Reading the interface of a minibinder against an Mrr domain protein

The surface this binder covers has a hydrophobic patch of aromatic and aliphatic side chains, edged by an arginine, next to a stretch rich in aspartates. It belongs to a type IV restriction endonuclease Mrr domain-containing protein from Hyphomicrobiales, and the 81-residue minibinder meets it with its first two helices. All structures and binding outcomes here are computed; none is measured.

Target sequence: MLAGLEQEFLALREMDDTPQQRGYAFERFLKRWCDAWGLDARGSFTTTGEQIDGAFQHDTNTYLIEAKWHARPVDAAMLHGFQGKLRMRPVWTRGLYVSYGGFSDPSSDAFFSERLIMMDGADIYHALRLRLDLGEVIRRKVRHHSERRQPLAPVTDLFPA

Starting binder: GKPLSAREEFLPMLRFFFRPYYKWFKEDNGRPPSLKEFRKFRRYKRRRARAQLRAEGEDEEEDEEEDEEENEEILEEFRRQ

Predicted structure:
């Protein structure tokens, strides 16, 4: 299971010529990754004109997923767009923003969001290589954000040797 | 096998992510990234790396000098491709 997920992640890197197809494949990868750890994932869906890239259940919360596979880092405007989708939902709905290319200035106040945690390509890389429980990754990112107001804690800091 | 050092684990990860970044940067800006832009990219990835790697590089002056020669070699490697 996890070895297949690593192979799928590596294969996505090679889809430079088909970026739309890669975007869909990345969403499927995230669903499979969530399901490998029992997070009851849902693939992309549309509701009342809004497109959501995925969702999963963790503890007593529902998480909505925004997923970007671009080398270009996500900027604050893109983050705020997803934050807007979260504001239309009950407070127990949180967000996970997954950006392969990372975030342009993740320490900036512009990247703070009350109900959103962030994950970059390096987080995926390390979590797969170290075979980390994605549910525990999310739980530790949430705790770190609550305590430190930092939504992009590195996976490697959350799982010290 | 023997476990890899933190540096031996970091450089493959750095190259893994720099290859697509280099391509995007060149297409978007009409030129390859400069040494300054590569240093910023490397700093980002170092903050994402294992805490042991960051602790092993505690002597920042020595690491910065060694890193600069390595940075130039890596960037030139991609320019040749």

Each mutant is built on the best design so far, called the reference, and its substitutions carry forward only if it improves on that design.

The first mutant combines F16L and P20V in helix 1. Binder F16 nestles against target F9, L10, R13 and Y125, while P20 rests on target Y100. Versus the reference, predicted binding is far weaker. No reliable pose emerges; losing the aromatic ring is a plausible cause, but the two substitutions cannot be separated.

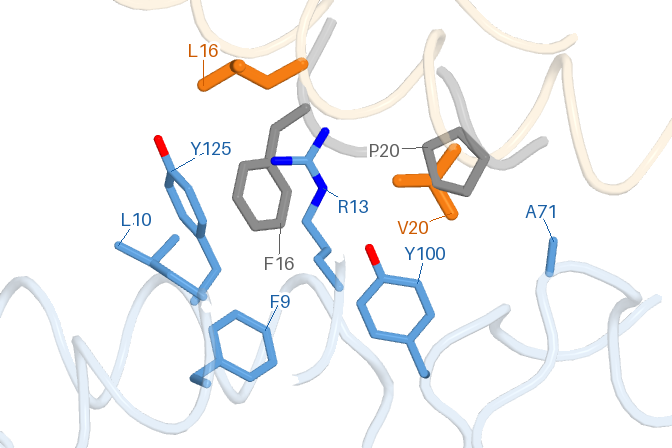
F16L and P20V overlaid on the earlier pose, with old side chains gray, new ones orange, and target residues including L10, R13, Y100 and Y125 blue. Only one of the repeated predictions is pictured each time, with dashes for its possible hydrogen bonds; a bond that most other predictions lack is treated as absent in the text.

A51G and Q52M sit in helix 2, where A51 grazes target D157 and Q52 has no steady partner. This sequence is predicted to bind more tightly and becomes the reference. The G51 backbone hydrogen bonds to target T156 and D157, and M52 packs against T156. Binder A49 and R50 lose interactions with T156, but R50 gains a salt bridge to D157. Together, the substitutions probably seat this segment better.

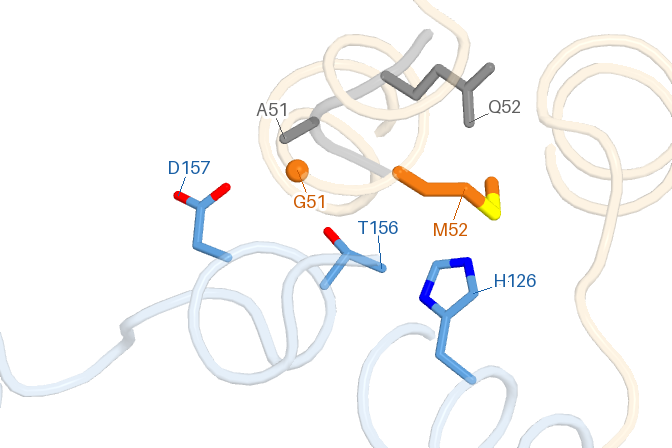
A51G and Q52M beside target H126, T156 and D157.

Next come K2R, E9P and A49L. K2 is a loop residue without steady contact, E9 leans on target Y125, and A49 brushes target H126 and T156. With these in place, computed binding is far weaker, with no dependable pose. Proline may disrupt helix 1, or leucine may crowd the interface.

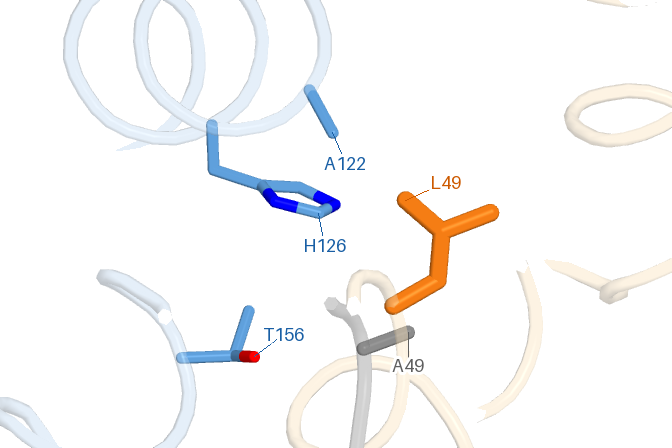
A49L with target A122, H126 and T156.

P20D replaces the helix 1 proline lying against target Y100. The mutant is predicted to bind tighter and becomes the reference. D20 keeps that packing and adds a hydrogen bond to Y100 and a salt bridge to target R13. A carboxylate seems well matched to this polar edge, and removing proline may also help the helix.

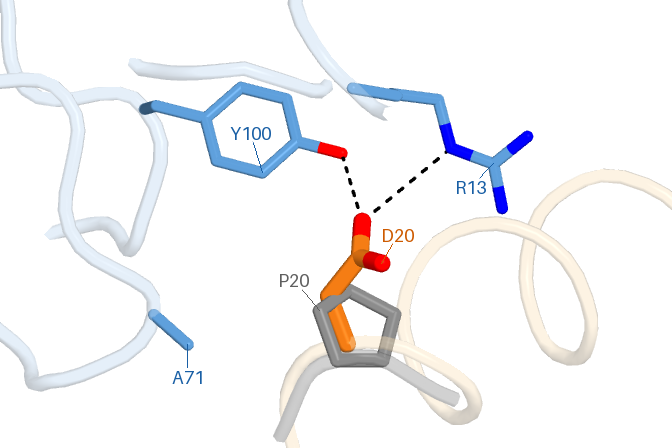
P20D with target R13, A71 and Y100.

F17M, R48H and R50F span both helices. F17 covers target Y100, G121, A122 and Y125, and R50 pairs with target D157. R48 forms salt bridges to target D120 and D123 and hydrogen bonds to the target's L152 backbone. The sequence is modelled as binding far more loosely. It has no trustworthy pose, though removing two arginines from an acidic surface is a likely contributor.

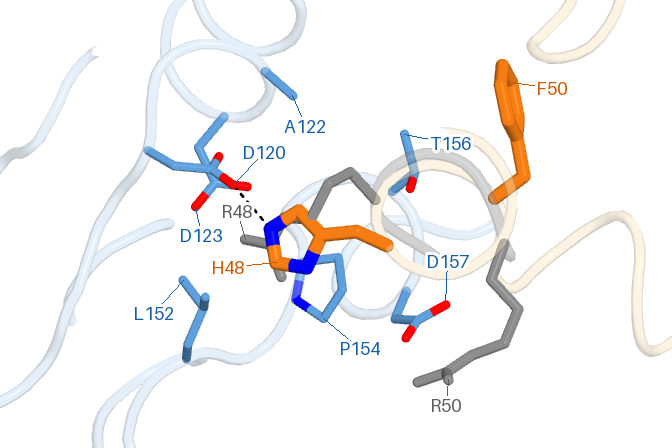
R48H and R50F with target D120, D123, L152 and D157.

A49S adds a hydroxyl to the helix 2 alanine that skims target H126 and T156. With it in place, predicted binding is about the same, so alanine stays. S49 hydrogen bonds to H126, which binder M52 now also touches. The new bond may only repay the cost of displacing water.

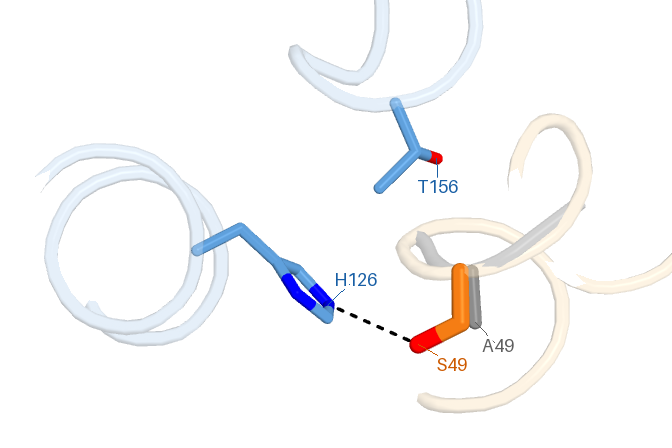
A49S beside target H126 and T156.

F17L and R19Y alter the ring on the hydrophobic patch and an arginine that pairs with target E14 but lies near target R13. Against the reference, predicted binding is weaker. L17 keeps target Y100, G121 and A122 but no longer reaches Y125, while Y19 lies against R13. Binder D20 loses its salt bridge, and binder Y44 its hydrogen bond to target D120. The smaller leucine may fill the patch less well, though it is not tested alone.

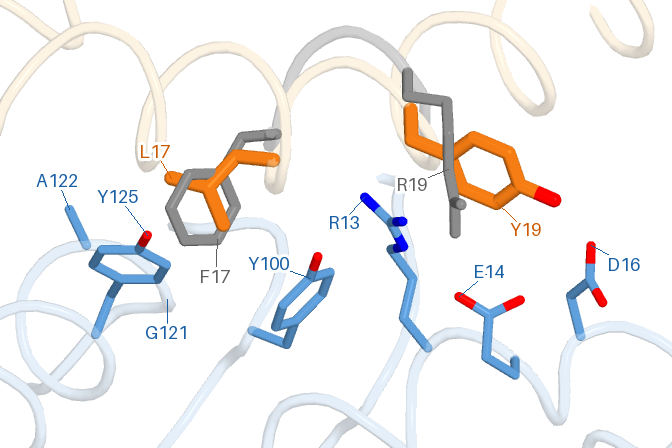
F17L and R19Y with target R13, E14, Y100 and Y125.

D20E, Y21Q and R48L come together. D20 bonds to target R13 and Y100, Y21 just reaches target A71, and R48 bridges target D120 and D123. This sequence is expected to bind far more loosely, and its placement is uncertain. Leucine cannot replace those salt bridges, which may account for part of the loss.

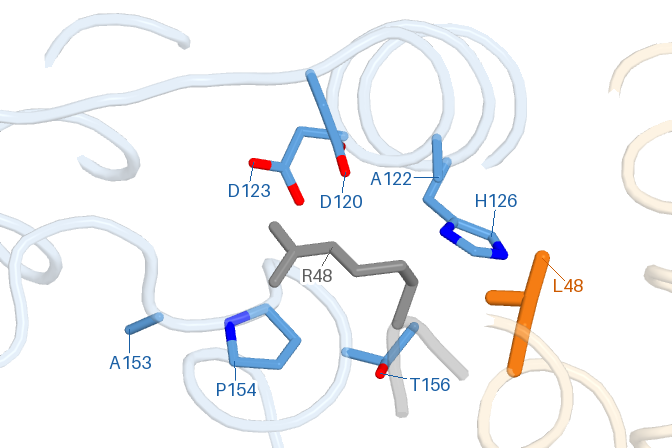
R48L overlaid on the earlier pose near target D120, D123 and P154.

Another mutant carries E9D, D20F and G51D. E9 now grazes target R129, D20 holds target R13 and Y100, and the G51 backbone bonds to target T156 and D157. With these substitutions, computed binding is far weaker and no convincing pose appears. Plausibly, D51 repels D157 while F20 forfeits the aspartate's polar bonds.

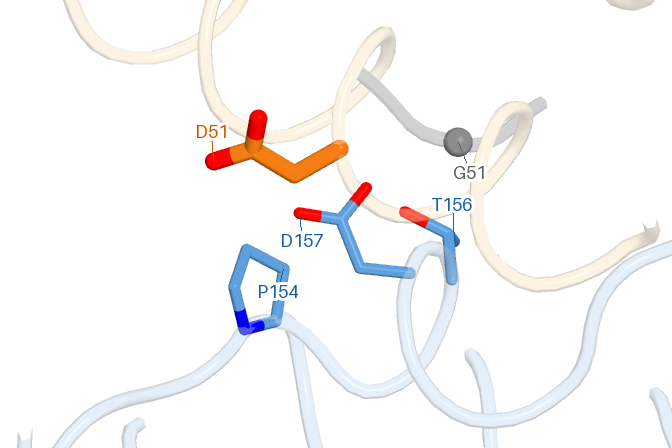
G51D overlaid on the earlier pose near target P154, T156 and D157.

F16I changes only the ring that sits among target F9, L10, R13 and Y125. Compared with the reference, the mutant is predicted to bind more weakly. I16 retains just the packing against R13, which suggests that hydrophobicity is insufficient without phenylalanine's reach and flat shape.

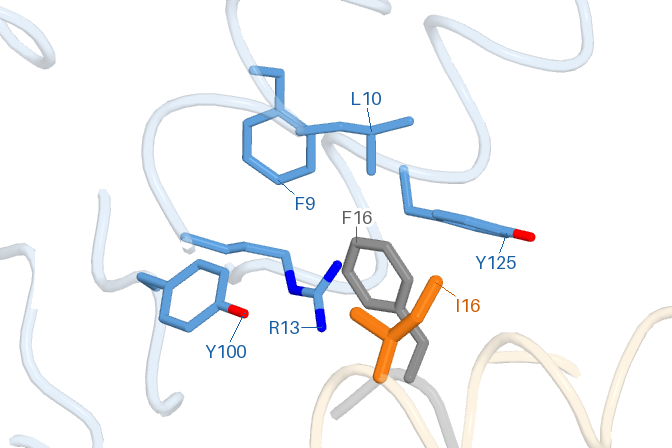
F16I with target F9, L10, R13, Y100 and Y125.

Y44W, R48F and R54K all lie in helix 2. Y44 touches target P106 and hydrogen bonds to target D120 and the F103 backbone; R48 pairs with target D120 and D123, and R54 brushes target D157. The sequence is predicted to bind far more loosely. The pose shifts, putting W44 against target P73 and F48 against target P106 and L152, with K54 unengaged. Binder R50, G51 and M52 lose contacts too, so the lost polar network probably helps position the helix.

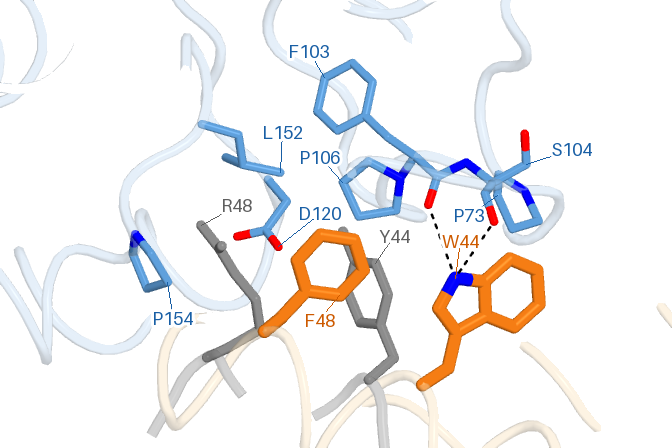
R48F and Y44W with target P73, F103, P106, D120 and L152.

F16W, K23L and R47D change the ring on the hydrophobic patch, a lysine paired with target D16, and an arginine grazing target P154. With these in place, modelled binding is far weaker. W16 keeps target L10 and R13 and hydrogen bonds to Y100, but misses F9 and Y125. L23 has no steady contact, binder R19 switches from target E14 to D16, and D47 stays marginal. A poorer ring fit and reduced positive charge could both contribute.

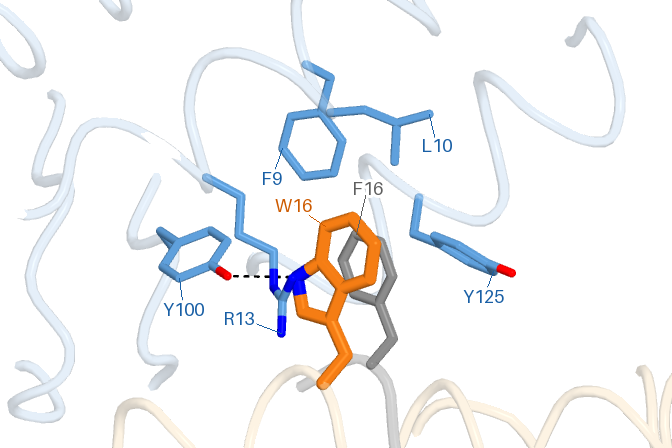
F16W among target F9, L10, R13, Y100 and Y125.

F16N puts a small amide where the ring meets target F9, L10, R13 and Y125. Versus the reference, predicted binding is far weaker, without a reliable pose. As the only substitution, it implies that nonpolar packing here anchors the interface.

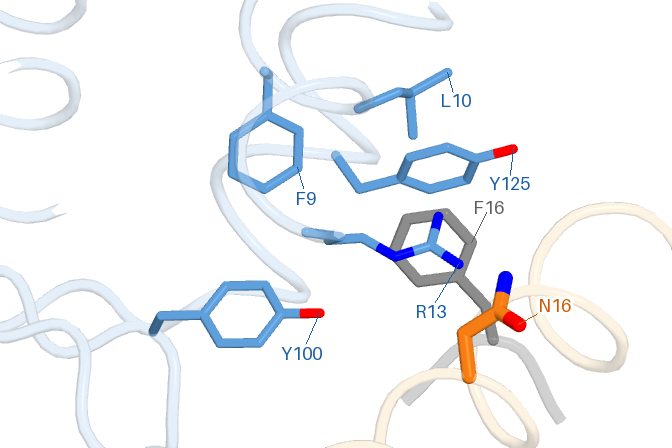
F16N with target F9, L10, R13, Y100 and Y125.

R19S, R48I and R50W replace arginines paired with target acids: R19 with E14, R48 with D120 and D123, and R50 with D157. The sequence is computed to bind far more loosely. I48 still packs against target L152 and P154, but S19 and W50 make only glancing contact, and binder G51 and M52 lose their hold on target T156. The missing salt bridges are the likely cost.

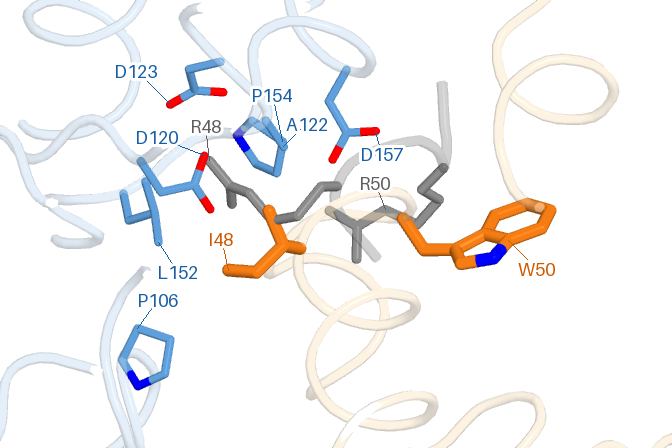
R48I and R50W with target D120, D123, L152, P154 and D157.

F16E swaps the ring against target F9, L10, R13 and Y125 for a carboxylate. With it in place, expected binding is far weaker, and the pose is unresolved. Any attraction to R13 apparently cannot offset putting charge on a hydrophobic patch.

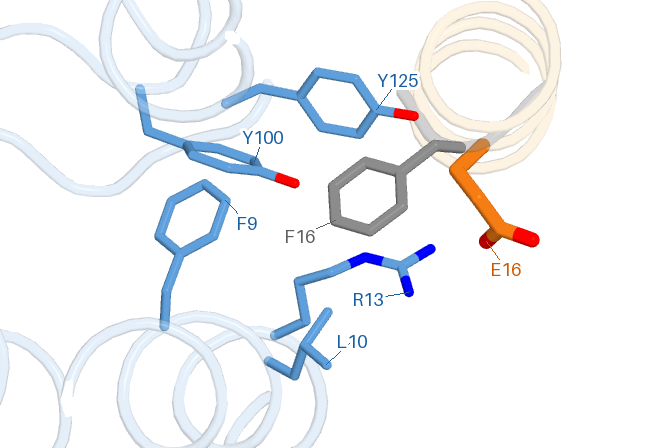
F16E overlaid on the earlier pose near target F9, L10, R13 and Y125.

Next are P12R, R19Y and K45Y. P12 skims target Y125, R19 pairs with target E14 close to R13, and K45 has no steady contact. The mutant is predicted to bind tighter and becomes the reference. Y19 packs against target R13 and Y45 against target A122, although R12 sits near the like charge of target R129. Binder M13 gains target A122 and H126, binder F16 trades target F9 for Y100, and D20 loses its salt bridge. Broader packing probably outweighs the losses, but no single substitution earns the credit; R19Y also appears with F17L, where predicted binding falls.

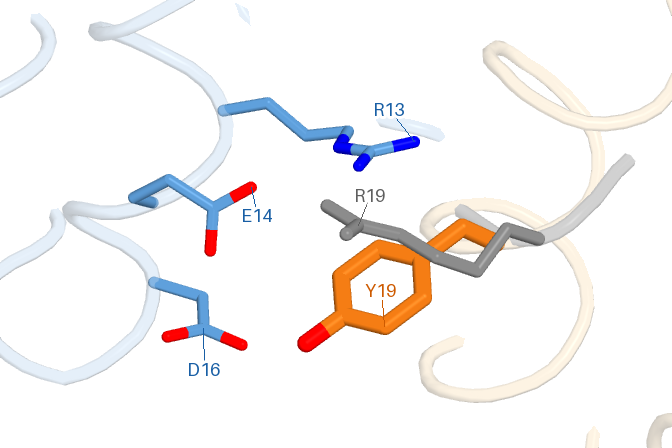
R19Y beside target R13, E14 and D16.

K2R and A49S change the unengaged loop lysine and the alanine grazing target H126 and T156. This sequence binds with essentially unchanged predicted tightness, so neither is kept. R2 finds no partner. S49 hydrogen bonds to H126, and binder E9 and M52 pick up packing, but these contacts bring no evident benefit.

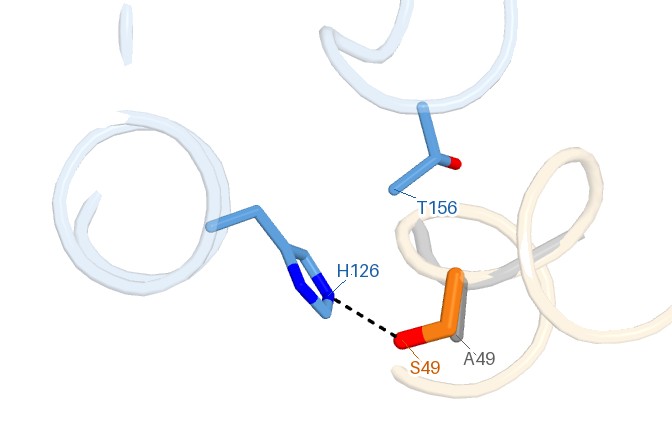
A49S with target H126 and T156.

A49S is also tried alone on this reference, where A49 still lightly touches target H126 and T156. With it in place, computed binding is about the same, and the reference stands. The hydrogen bond to H126 returns, and the backbone of binder R50 bonds to T156, again suggesting that extra polar contacts here are worth little.

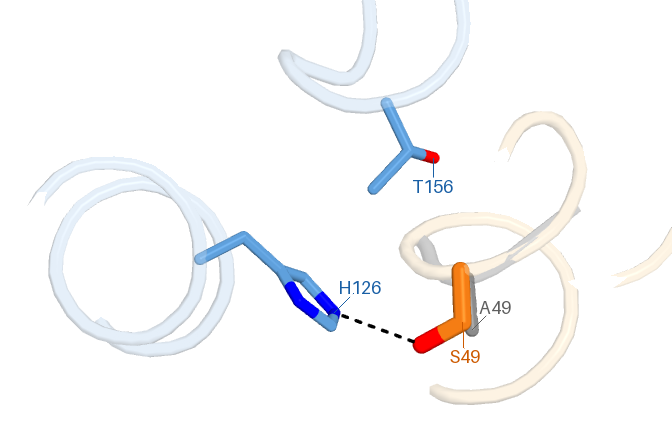
A49S next to target H126 and T156.

The best design overall carries P12R, R19Y, P20D, K45Y, A51G and Q52M. It is predicted to bind far better than the start, with a confidently modelled interface.

Final binder: GKPLSAREEFLRMLRFFFYDYYKWFKEDNGRPPSLKEFRKFRRYYRRRARGMLRAEGEDEEEDEEEDEEENEEILEEFRRQ

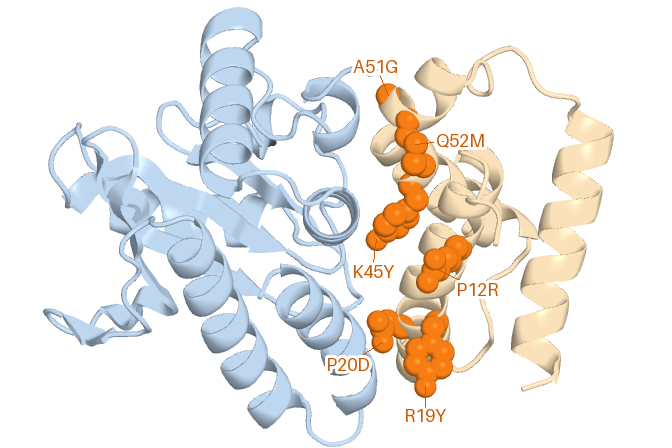
The final complex, with the target pale blue, the binder pale orange, and side chains that differ from the start as orange spheres.

On binder helix 1, the predictions favor phenylalanine at 16 and, less directly, at 17, covering the patch around target Y100 and Y125 with help from binder M13. Aspartate suits position 20 beside target R13 and Y100, with binder Y19 and K23 along the edge. On helix 2, they favor Y44 and R48 around target D120 and D123, and R50 against target D157, though these are only changed in combination. Binder Y45 and the G51 and M52 pair extend the contact, and position 49 accepts alanine or serine. The things to avoid are polar or smaller aliphatic side chains at 16, combinations that remove R48, and probably proline at 9 or an acid at 51.